# Mutating a helical minibinder against a Cellulomonas HEAT repeat protein

The surface covered by the binder ran from a short stretch of strand and loop across several helices of the target, a HEAT repeat domain-containing protein from Cellulomonas. It mixed exposed nonpolar side chains with clusters of aspartates and, at one end, arginines. The 63-residue binder presented mainly its first helix to this surface, with further contacts from the second. All structures and outcomes were computed, not measured, and the predicted effects on binding may be mistaken.

Target sequence: MTDERFLTPRWDVSWDDIDEAVEGLGGVRAAAPDDDGDDDDERVEWRLDGAEVRLFVDSALHVDQIGVTGERRDEVAGVLEQVVPVHRADEVPGMFDEAEGVGDLTRALGVLAALAPADPDPALVEVLRRGLQHDDPDVRHAALVAASVPAWSVLRPDIERLTQDEDADVRTMAPLVLRSLERS

Starting binder: RRRYDAYSRAYWYVRSLEQLMRRRVQLAGRPPTPEDRATLEEIAALVRPAEARAEREEAERRR

This is the structural model for those sequences.
């Protein structure tokens, strides 16, 4: 079993609470390897019989993620999903609507990306379009990063517009995201 | 829990470029095409000056 299954804990769930949940399943913290590469992401790993669990920050999406692998992946992830508060994709439009500032908007977009289904969901497409058209270039940047994950081709016109964006980082990133759509 | 609040715009841009690079490798699942290699080289060429920018901005913000 090489495929990893992800869960996205709610923003207010502490890593201590996650540790307690994984240890309650018999997980033993693995010794943290020395991080001698370019990876700046904070992470914790546990070993279970037949599974491994890791918890890390996805710094590009600004979300925490729990990754589960191994022969018992689905069993372990299913139990964790019952005891760790996780985000669900249907919450995203509300999170975006209720956001108070760039940070909250960025979080909603990151959660969207983490949970996006393979096929376009109209409500999530609309959230991404609002982000891609947002007045704040930081939000447009976050929306580009989020859009690159599901790579839904319906977003192509919105992303093409950003190739002419006034913000240099948005303008530079938009063509790279468009190429992601060509490969999906 | 404020790990997200510390990101400068330039630092965030660097992390985003690196994520696009990792995703391109993952999506390739098959041998990379010349187009894939050109895209990865383009992203890599953007990362180094963006890292330099982020380091300068972070040093200035600490003052």
């Amino acid at each position: 079993m090489t495929d990893e299954r992800f869960l996205t804990p709610r923003w207010d769930v502490s890593w201590d609470d996650i540790d307690e949940a994984v240890e309650g399943l018999g997980g033993v913290r693995a010794a943290a390897p020395d991080d001698d590469g370019d990876d700046d992401d904070e992470r914790v790993e546990w070993r279970l019989d037949g599974a491994e669990v890791r918890l890390f920050v996805d710094s590009a999406l600004h979300v925490d993620q729990i990754g589960v692998t191994g022969e018992r992946r689905d069993e372990v992830a299913g139990v964790l999903e019952q005891v760790v508060p996780v985000h669900r994709a249907d919450e995203v439009p509300g999170m975006f609507d209720e956001a108070e500032g760039v940070g909250d908007l960025t979080r909603a977009l990151g959660v969207l990306a983490a949970l996006a289904p393979a096929d376009p969901d109209p409500a999530l497409v609309e959230v991404l379009r609002r982000g891609l058209q947002h007045d704040d270039p930081d939000v447009r940047h976050a929306a580009l990063v989020a859009a690159s994950v599901p790579a839904w081709s319906v977003l192509r016109p919105d992303i093409e517009r950003l190739t002419q964006d006034e913000d240099a980082d948005v303008r530079t990133m938009a063509p790279l995201v468009l190429r992601s759509l060509e490969r999906s | 829990r404020r790990r997200y609040d510390a990101y400068s715009r330039a630092y965030w841009y660097v992390r985003s470029l690196e994520q696009l690079m990792r995703r391109r490798v993952q999506l390739a699942g098959r041998p990379p095409t010349p187009e894939d290699r050109a895209t990865l080289e383009e992203i890599a060429a953007l990362v180094r000056p963006a890292e330099a920018r982020a380091e300068r901005e972070e040093a200035e913000r600490r003052r």

Each variant was built on, and compared with, the best design so far. Mutated positions always belong to the binder.

## 1. L17→A

L17, in the first helix, rested against target M173. Shortening it to alanine likely made a far looser binder than the starting design, and no reliable complex emerged. Alanine presumably could not reach the methionine, although the leucine may also have supported the binder's own fold. The mutation was discarded.

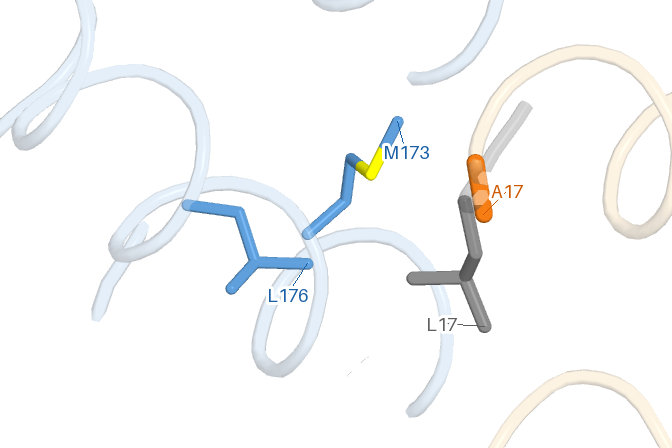
L17→A beside target M173 and L176, with the old side chain gray, the new one orange and target residues blue, as in all close-ups. Each close-up shows one of several predicted models, with close polar atoms joined by dashes; a bond that most other predictions lack is treated as absent in the text.

## 2. R9→E

R9, early in the first helix, formed salt bridges with target D138, D167 and D169. After R9→E, predicted affinity was far lower, and the binder could not be placed with confidence. A carboxylate facing these aspartates probably turned attraction into repulsion. R9 was retained.

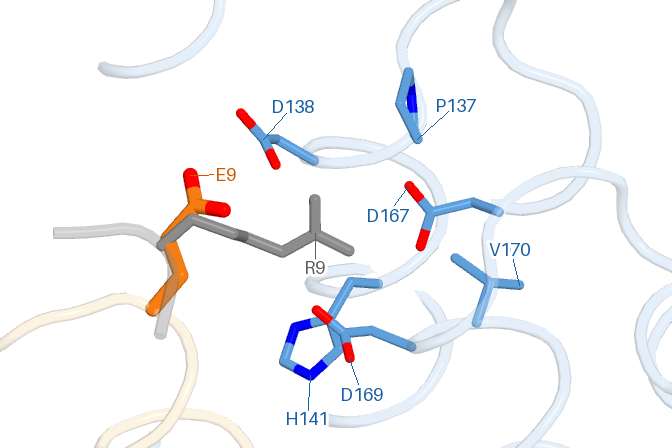
R9→E among target D138, H141, D167 and D169.

## 3. R3→E, A28→G and I43→F

R3, in the N-terminal loop, only grazed target E42, and A28, between the helices, had no stable partner. I43, in the second helix, lay against target L176. The prediction for this set was a steep drop in binding, with no dependable arrangement of the complex. An added negative charge, a more flexible loop or a crowding ring could each have been responsible. None was kept.

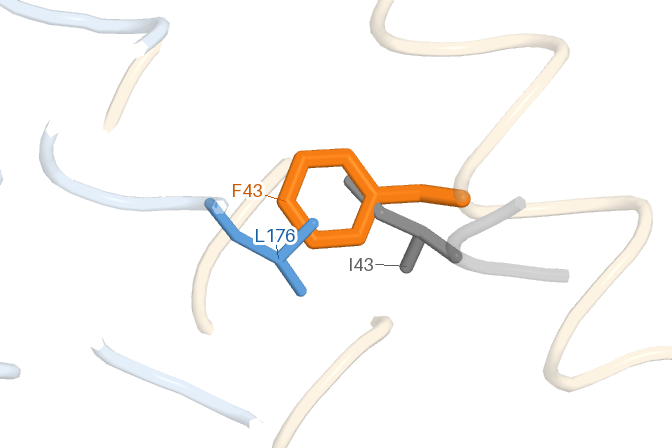
I43→F next to target L176.

## 4. Y4→I, Y11→L and D36→Y

Y4, in the N-terminal loop, contacted target V57, H62 and V63 and hydrogen-bonded to D64. In the helices, Y11 hydrogen-bonded to target D40, and D36 paired with target R183. Modelled binding deteriorated sharply, leaving the binder's position uncertain. The combined loss of these polar interactions may have been the cause, but individual effects were not separable. The starting design stood.

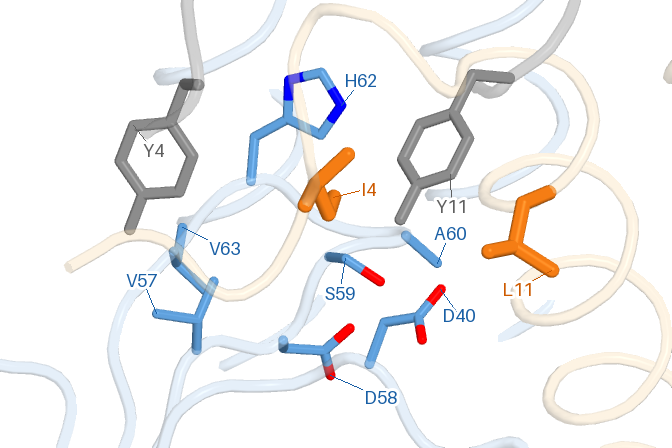
Y4→I and Y11→L, laid onto the earlier design's pose, near target D40, V57, H62 and V63.

## 5. E18→R

E18 lay in the first helix without a persistent target contact. Reversing its charge likely made the binder tighter, and the variant became the best design so far. R18 found no steady partner either, so contacts did not explain the gain. A more positive binder may have suited this acidic target at long range.

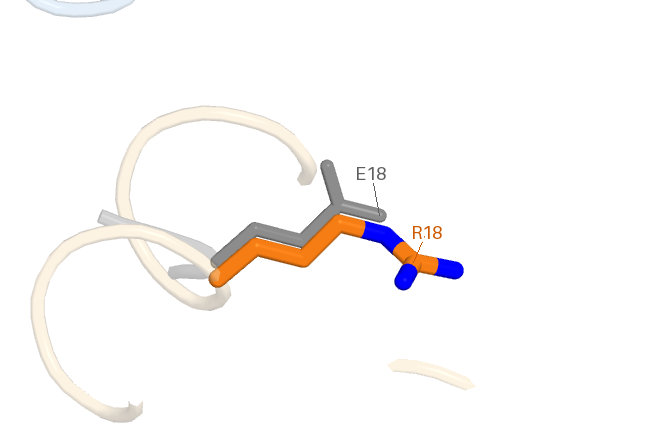
E18→R, with no target residue close enough to be drawn.

## 6. Y4→F, Y13→L and Q19→F

In the model carrying R18, Y4 lay against target H62, V102 and T106 and hydrogen-bonded to D138. Along the first helix, Y13 touched target D169 and M173 and hydrogen-bonded to T172, while Q19 touched A60. After these mutations, computed affinity was higher, and all were carried forward.

F4 and L13 gave up the hydrogen bonds but kept their packing, with F4 adding target G103. F19 extended from target A60 to L61, V145 and V149. Elsewhere, binder Y7 gained target H62, W12 gained D138, and S16 hydrogen-bonded to H141, which R9 ceased to touch. Covering a nonpolar patch with F19 was a plausible source of the gain, though it was not tested alone.

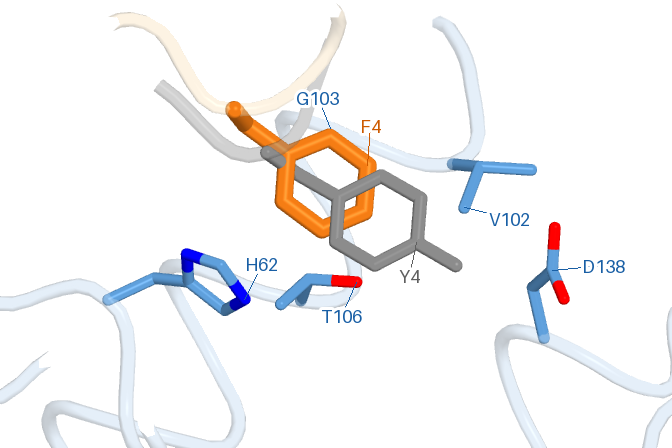
Y4→F beside target H62, V102, G103, T106 and D138.

## 7. F4→Y, R9→P and L13→R

F4 covered target H62, V102, G103 and T106, R9 engaged the aspartate cluster, and L13 touched target D169 and M173. Here the prediction was much weaker binding, and no trustworthy complex was obtained. Proline removed the charge at position 9 and may have distorted the helix, while arginine may have fitted poorly against the methionine. The set was rejected.

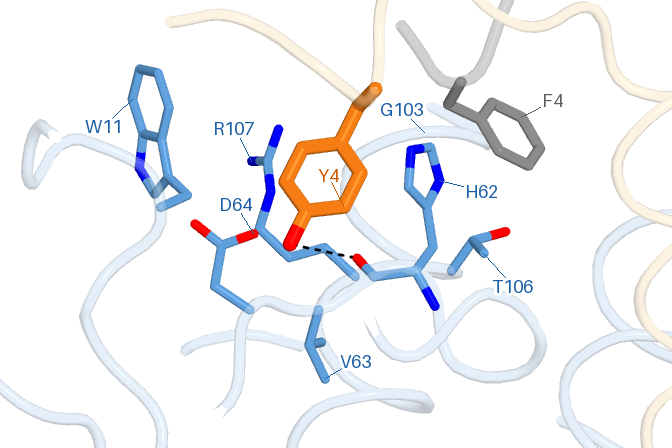
F4→Y near target H62, D64, G103 and T106.

## 8. S16→L, I43→W and R53→H

S16 sat against target H141 and M173, hydrogen-bonding to the histidine. In the second helix, I43 touched target L176 and R53 paired with D169. Predicted binding fell far below that of the best design so far, without a settled binding mode. Larger side chains at 16 and 43 may have held the surfaces apart, and histidine was unlikely to preserve the salt bridge. None was adopted.

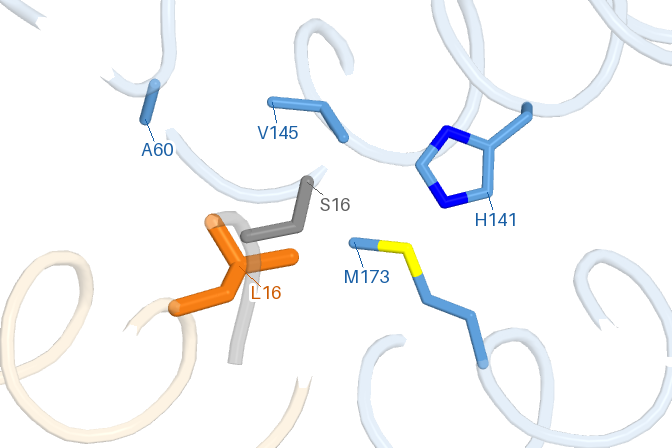
S16→L near target A60, H141, V145 and M173.

## 9. F4→Y

This variant only restored the hydroxyl to the ring lying over target H62, V102, G103 and T106. It likely left the binder neither tighter nor looser, and F4 stayed. Y4 instead met target V57 and H62 and hydrogen-bonded to the H62 backbone, while binder Y7 lost its H62 contact. The loop apparently had alternative placements of similar value. This pointed to R9→P, L13→R or both as the main problem in variant 7.

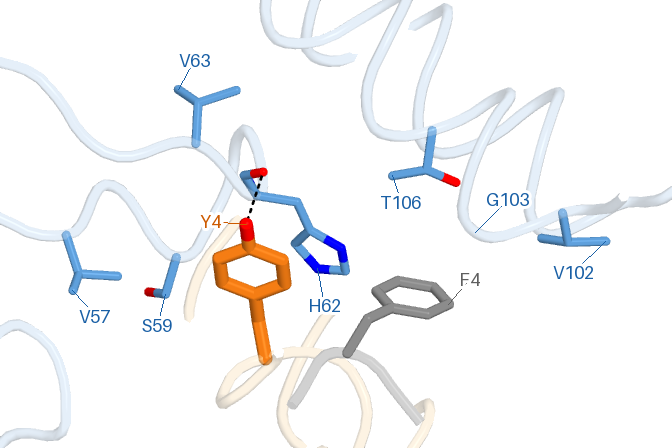
F4→Y among target V57, H62, V102 and T106.

## 10. F4→R, A44→L and E55→L

F4 packed around target H62 and T106, whereas A44 and E55, in the second helix, had no lasting target contacts. After these mutations, expected affinity was much lower, and the complex was poorly defined. Arginine may have been ill suited to the phenylalanine's site, or the leucines may have disturbed the binder's fold. The variant was set aside.

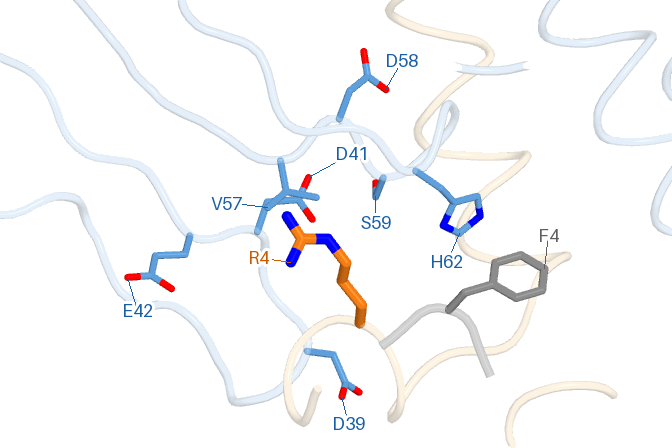
F4→R, laid onto the earlier design's pose, near target D39, D41, E42 and H62.

## 11. Y7→A, S16→I and R22→K

In the first helix, Y7 touched target S59 and H62, S16 met H141 and M173, and R22 had no regular partner. The calculation put binding far down, with no convincing placement, and the set was dropped. As in variant 8, a bulky residue had replaced S16, suggesting limited room there, but losing the Y7 ring could also have contributed.

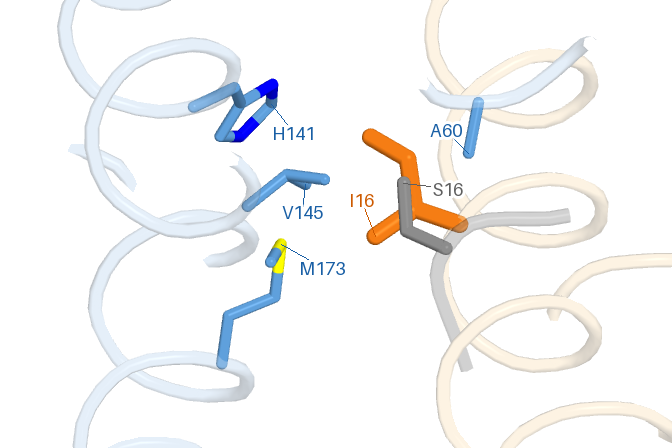
S16→I near target H141, V145 and M173.

## 12. F4→V

Valine replaced the ring spanning target H62, V102, G103 and T106. Modelled binding held about steady, and F4 was retained. V4 kept only target H62 and T106, which suggested that an aromatic ring was dispensable here. It also made the similar Y4→I a less likely explanation for variant 4.

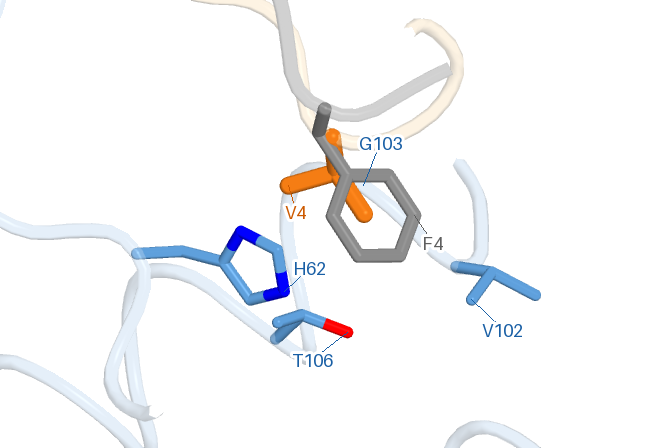
F4→V beside target H62, V102, G103 and T106.

## 13. R15→Y, R24→W and T33→S

In the first helix, R15 formed a salt bridge with target D41 and both touched and hydrogen-bonded to S59, while R24 only brushed L176, R179 and S180. T33, in the connecting loop, had no stable contact. Together the mutations likely produced a tighter binder, which became the best design so far.

Y15 lay against target S59 and A60, W24 lay against R179, S180 and R183, and S33 remained unengaged. The backbone of binder L27 gained a hydrogen bond to target R183, while Y7 lost H62 and R9 lost D167. Tryptophan may have helped by offering the target's arginines a broad ring in place of a like charge, although its share was not isolated.

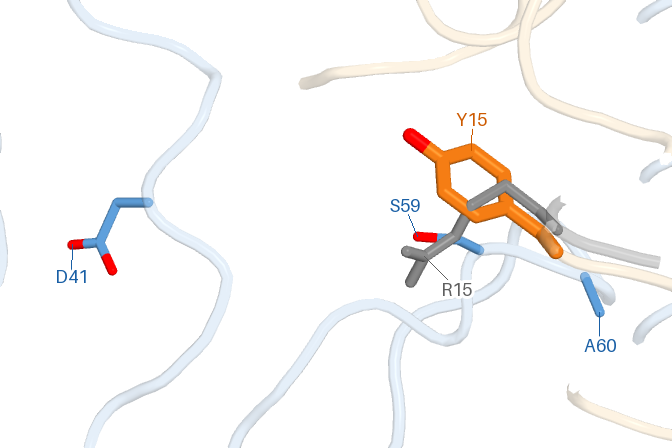
R15→Y beside target D41, S59 and A60.

## 14. M21→Y, P49→E and A50→V

Neither M21, in the first helix, nor P49 and A50, in the second, consistently touched the target. After their replacement, predicted affinity was lower, and the variant was not kept. The new residues made no steady contacts either. However, binder F4 lost target T106, Y15 lost A60 and L17 lost M173, while R9 regained D167 and D36 packed against R183. Altered packing between the binder's helices may have shifted its binding face.

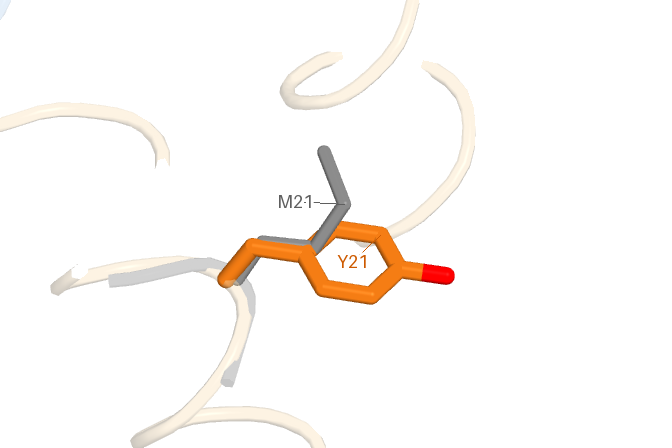
M21→Y, with no target residue close enough to be drawn.

## 15. E42→Q

E42, in the second helix, formed a salt bridge with target R179. The prediction for the neutral amide was essentially unchanged binding, so E42 stayed. Q42 hydrogen-bonded to the same arginine, which suggested that a polar partner sufficed without the charge.

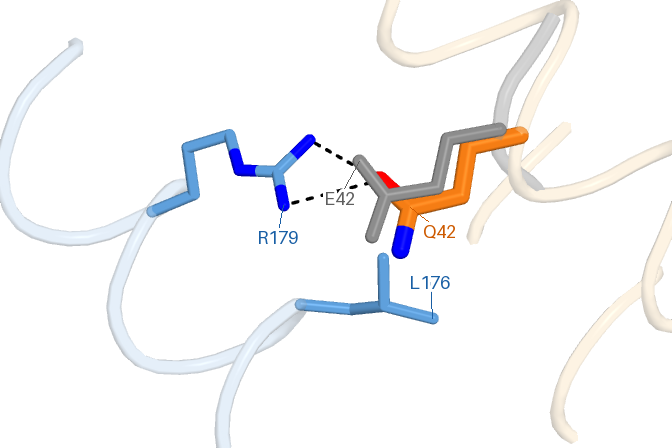
E42→Q beside target L176 and R179.

## 16. L13→A, L27→D and I43→M

L13 rested on target D169 and M173, the L27 backbone hydrogen-bonded to R183, and I43 touched L176. Computed binding deteriorated greatly, and the mutations were rejected. A13 only skimmed target H141 and D169, D27 scarcely reached R183, and M43 kept L176. Binder R9 regained target D167 and W24 hydrogen-bonded to S180, but F4 lost T106, Y15 lost A60 and L17 lost M173. Uncovering M173 was a plausible cause, consistent with variant 1, though the other mutations may have contributed.

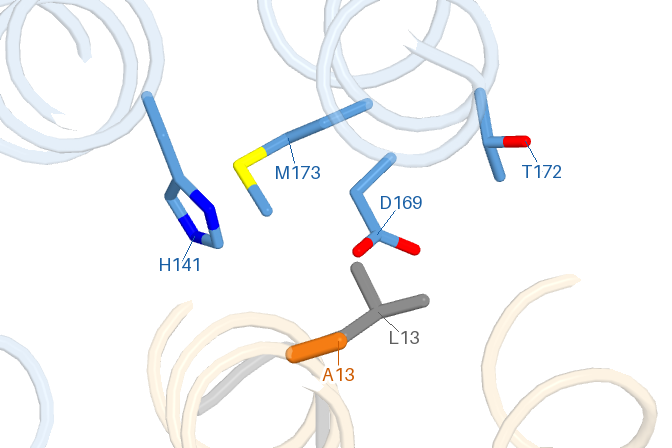
L13→A near target H141, D169, T172 and M173.

## The final design and the target's preferences

The best design overall was variant 13, carrying Y4→F, Y13→L, R15→Y, E18→R, Q19→F, R24→W and T33→S. It was predicted to bind far better than the start, with a confidently modelled interface.

Final binder: RRRFDAYSRAYWLVYSLRFLMRRWVQLAGRPPSPEDRATLEEIAALVRPAEARAEREEAERRR

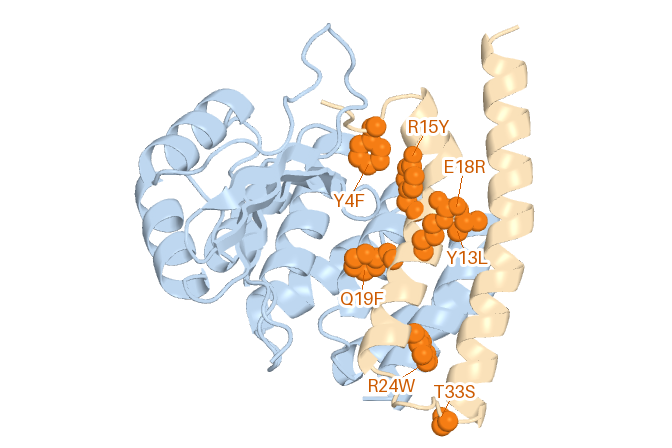
The final complex, with the target pale blue, the binder pale orange and side chains that differ from the start as orange spheres.

The predictions favored a largely nonpolar first helix, with leucines at binder positions 13, 17 and 20 around target M173, and a positive residue at 9 facing target D138. Single mutations supported L17 and R9 most directly. W12, never varied, lay among target H62, T106, D138, H141 and A142. Evidence from combined mutations favored a small polar residue at 16 beside target H141, and aromatic rings at 15, 19 and 24, against target S59 and A60, the L61, V145 and V149 patch, and R179 to R183, respectively.

On the second helix, the favored design kept I43 against target L176, D36 against R183 and R53 against D169. Position 42 accepted glutamate or glutamine, position 4 accepted phenylalanine, tyrosine or valine, and arginine was preferred to glutamate at 18 despite lacking a steady contact. The predictions argued against negative charge at 9 and a shortened side chain at 17 and, less conclusively, against bulk at 16, alanine at 13 and any of the tested replacements for I43.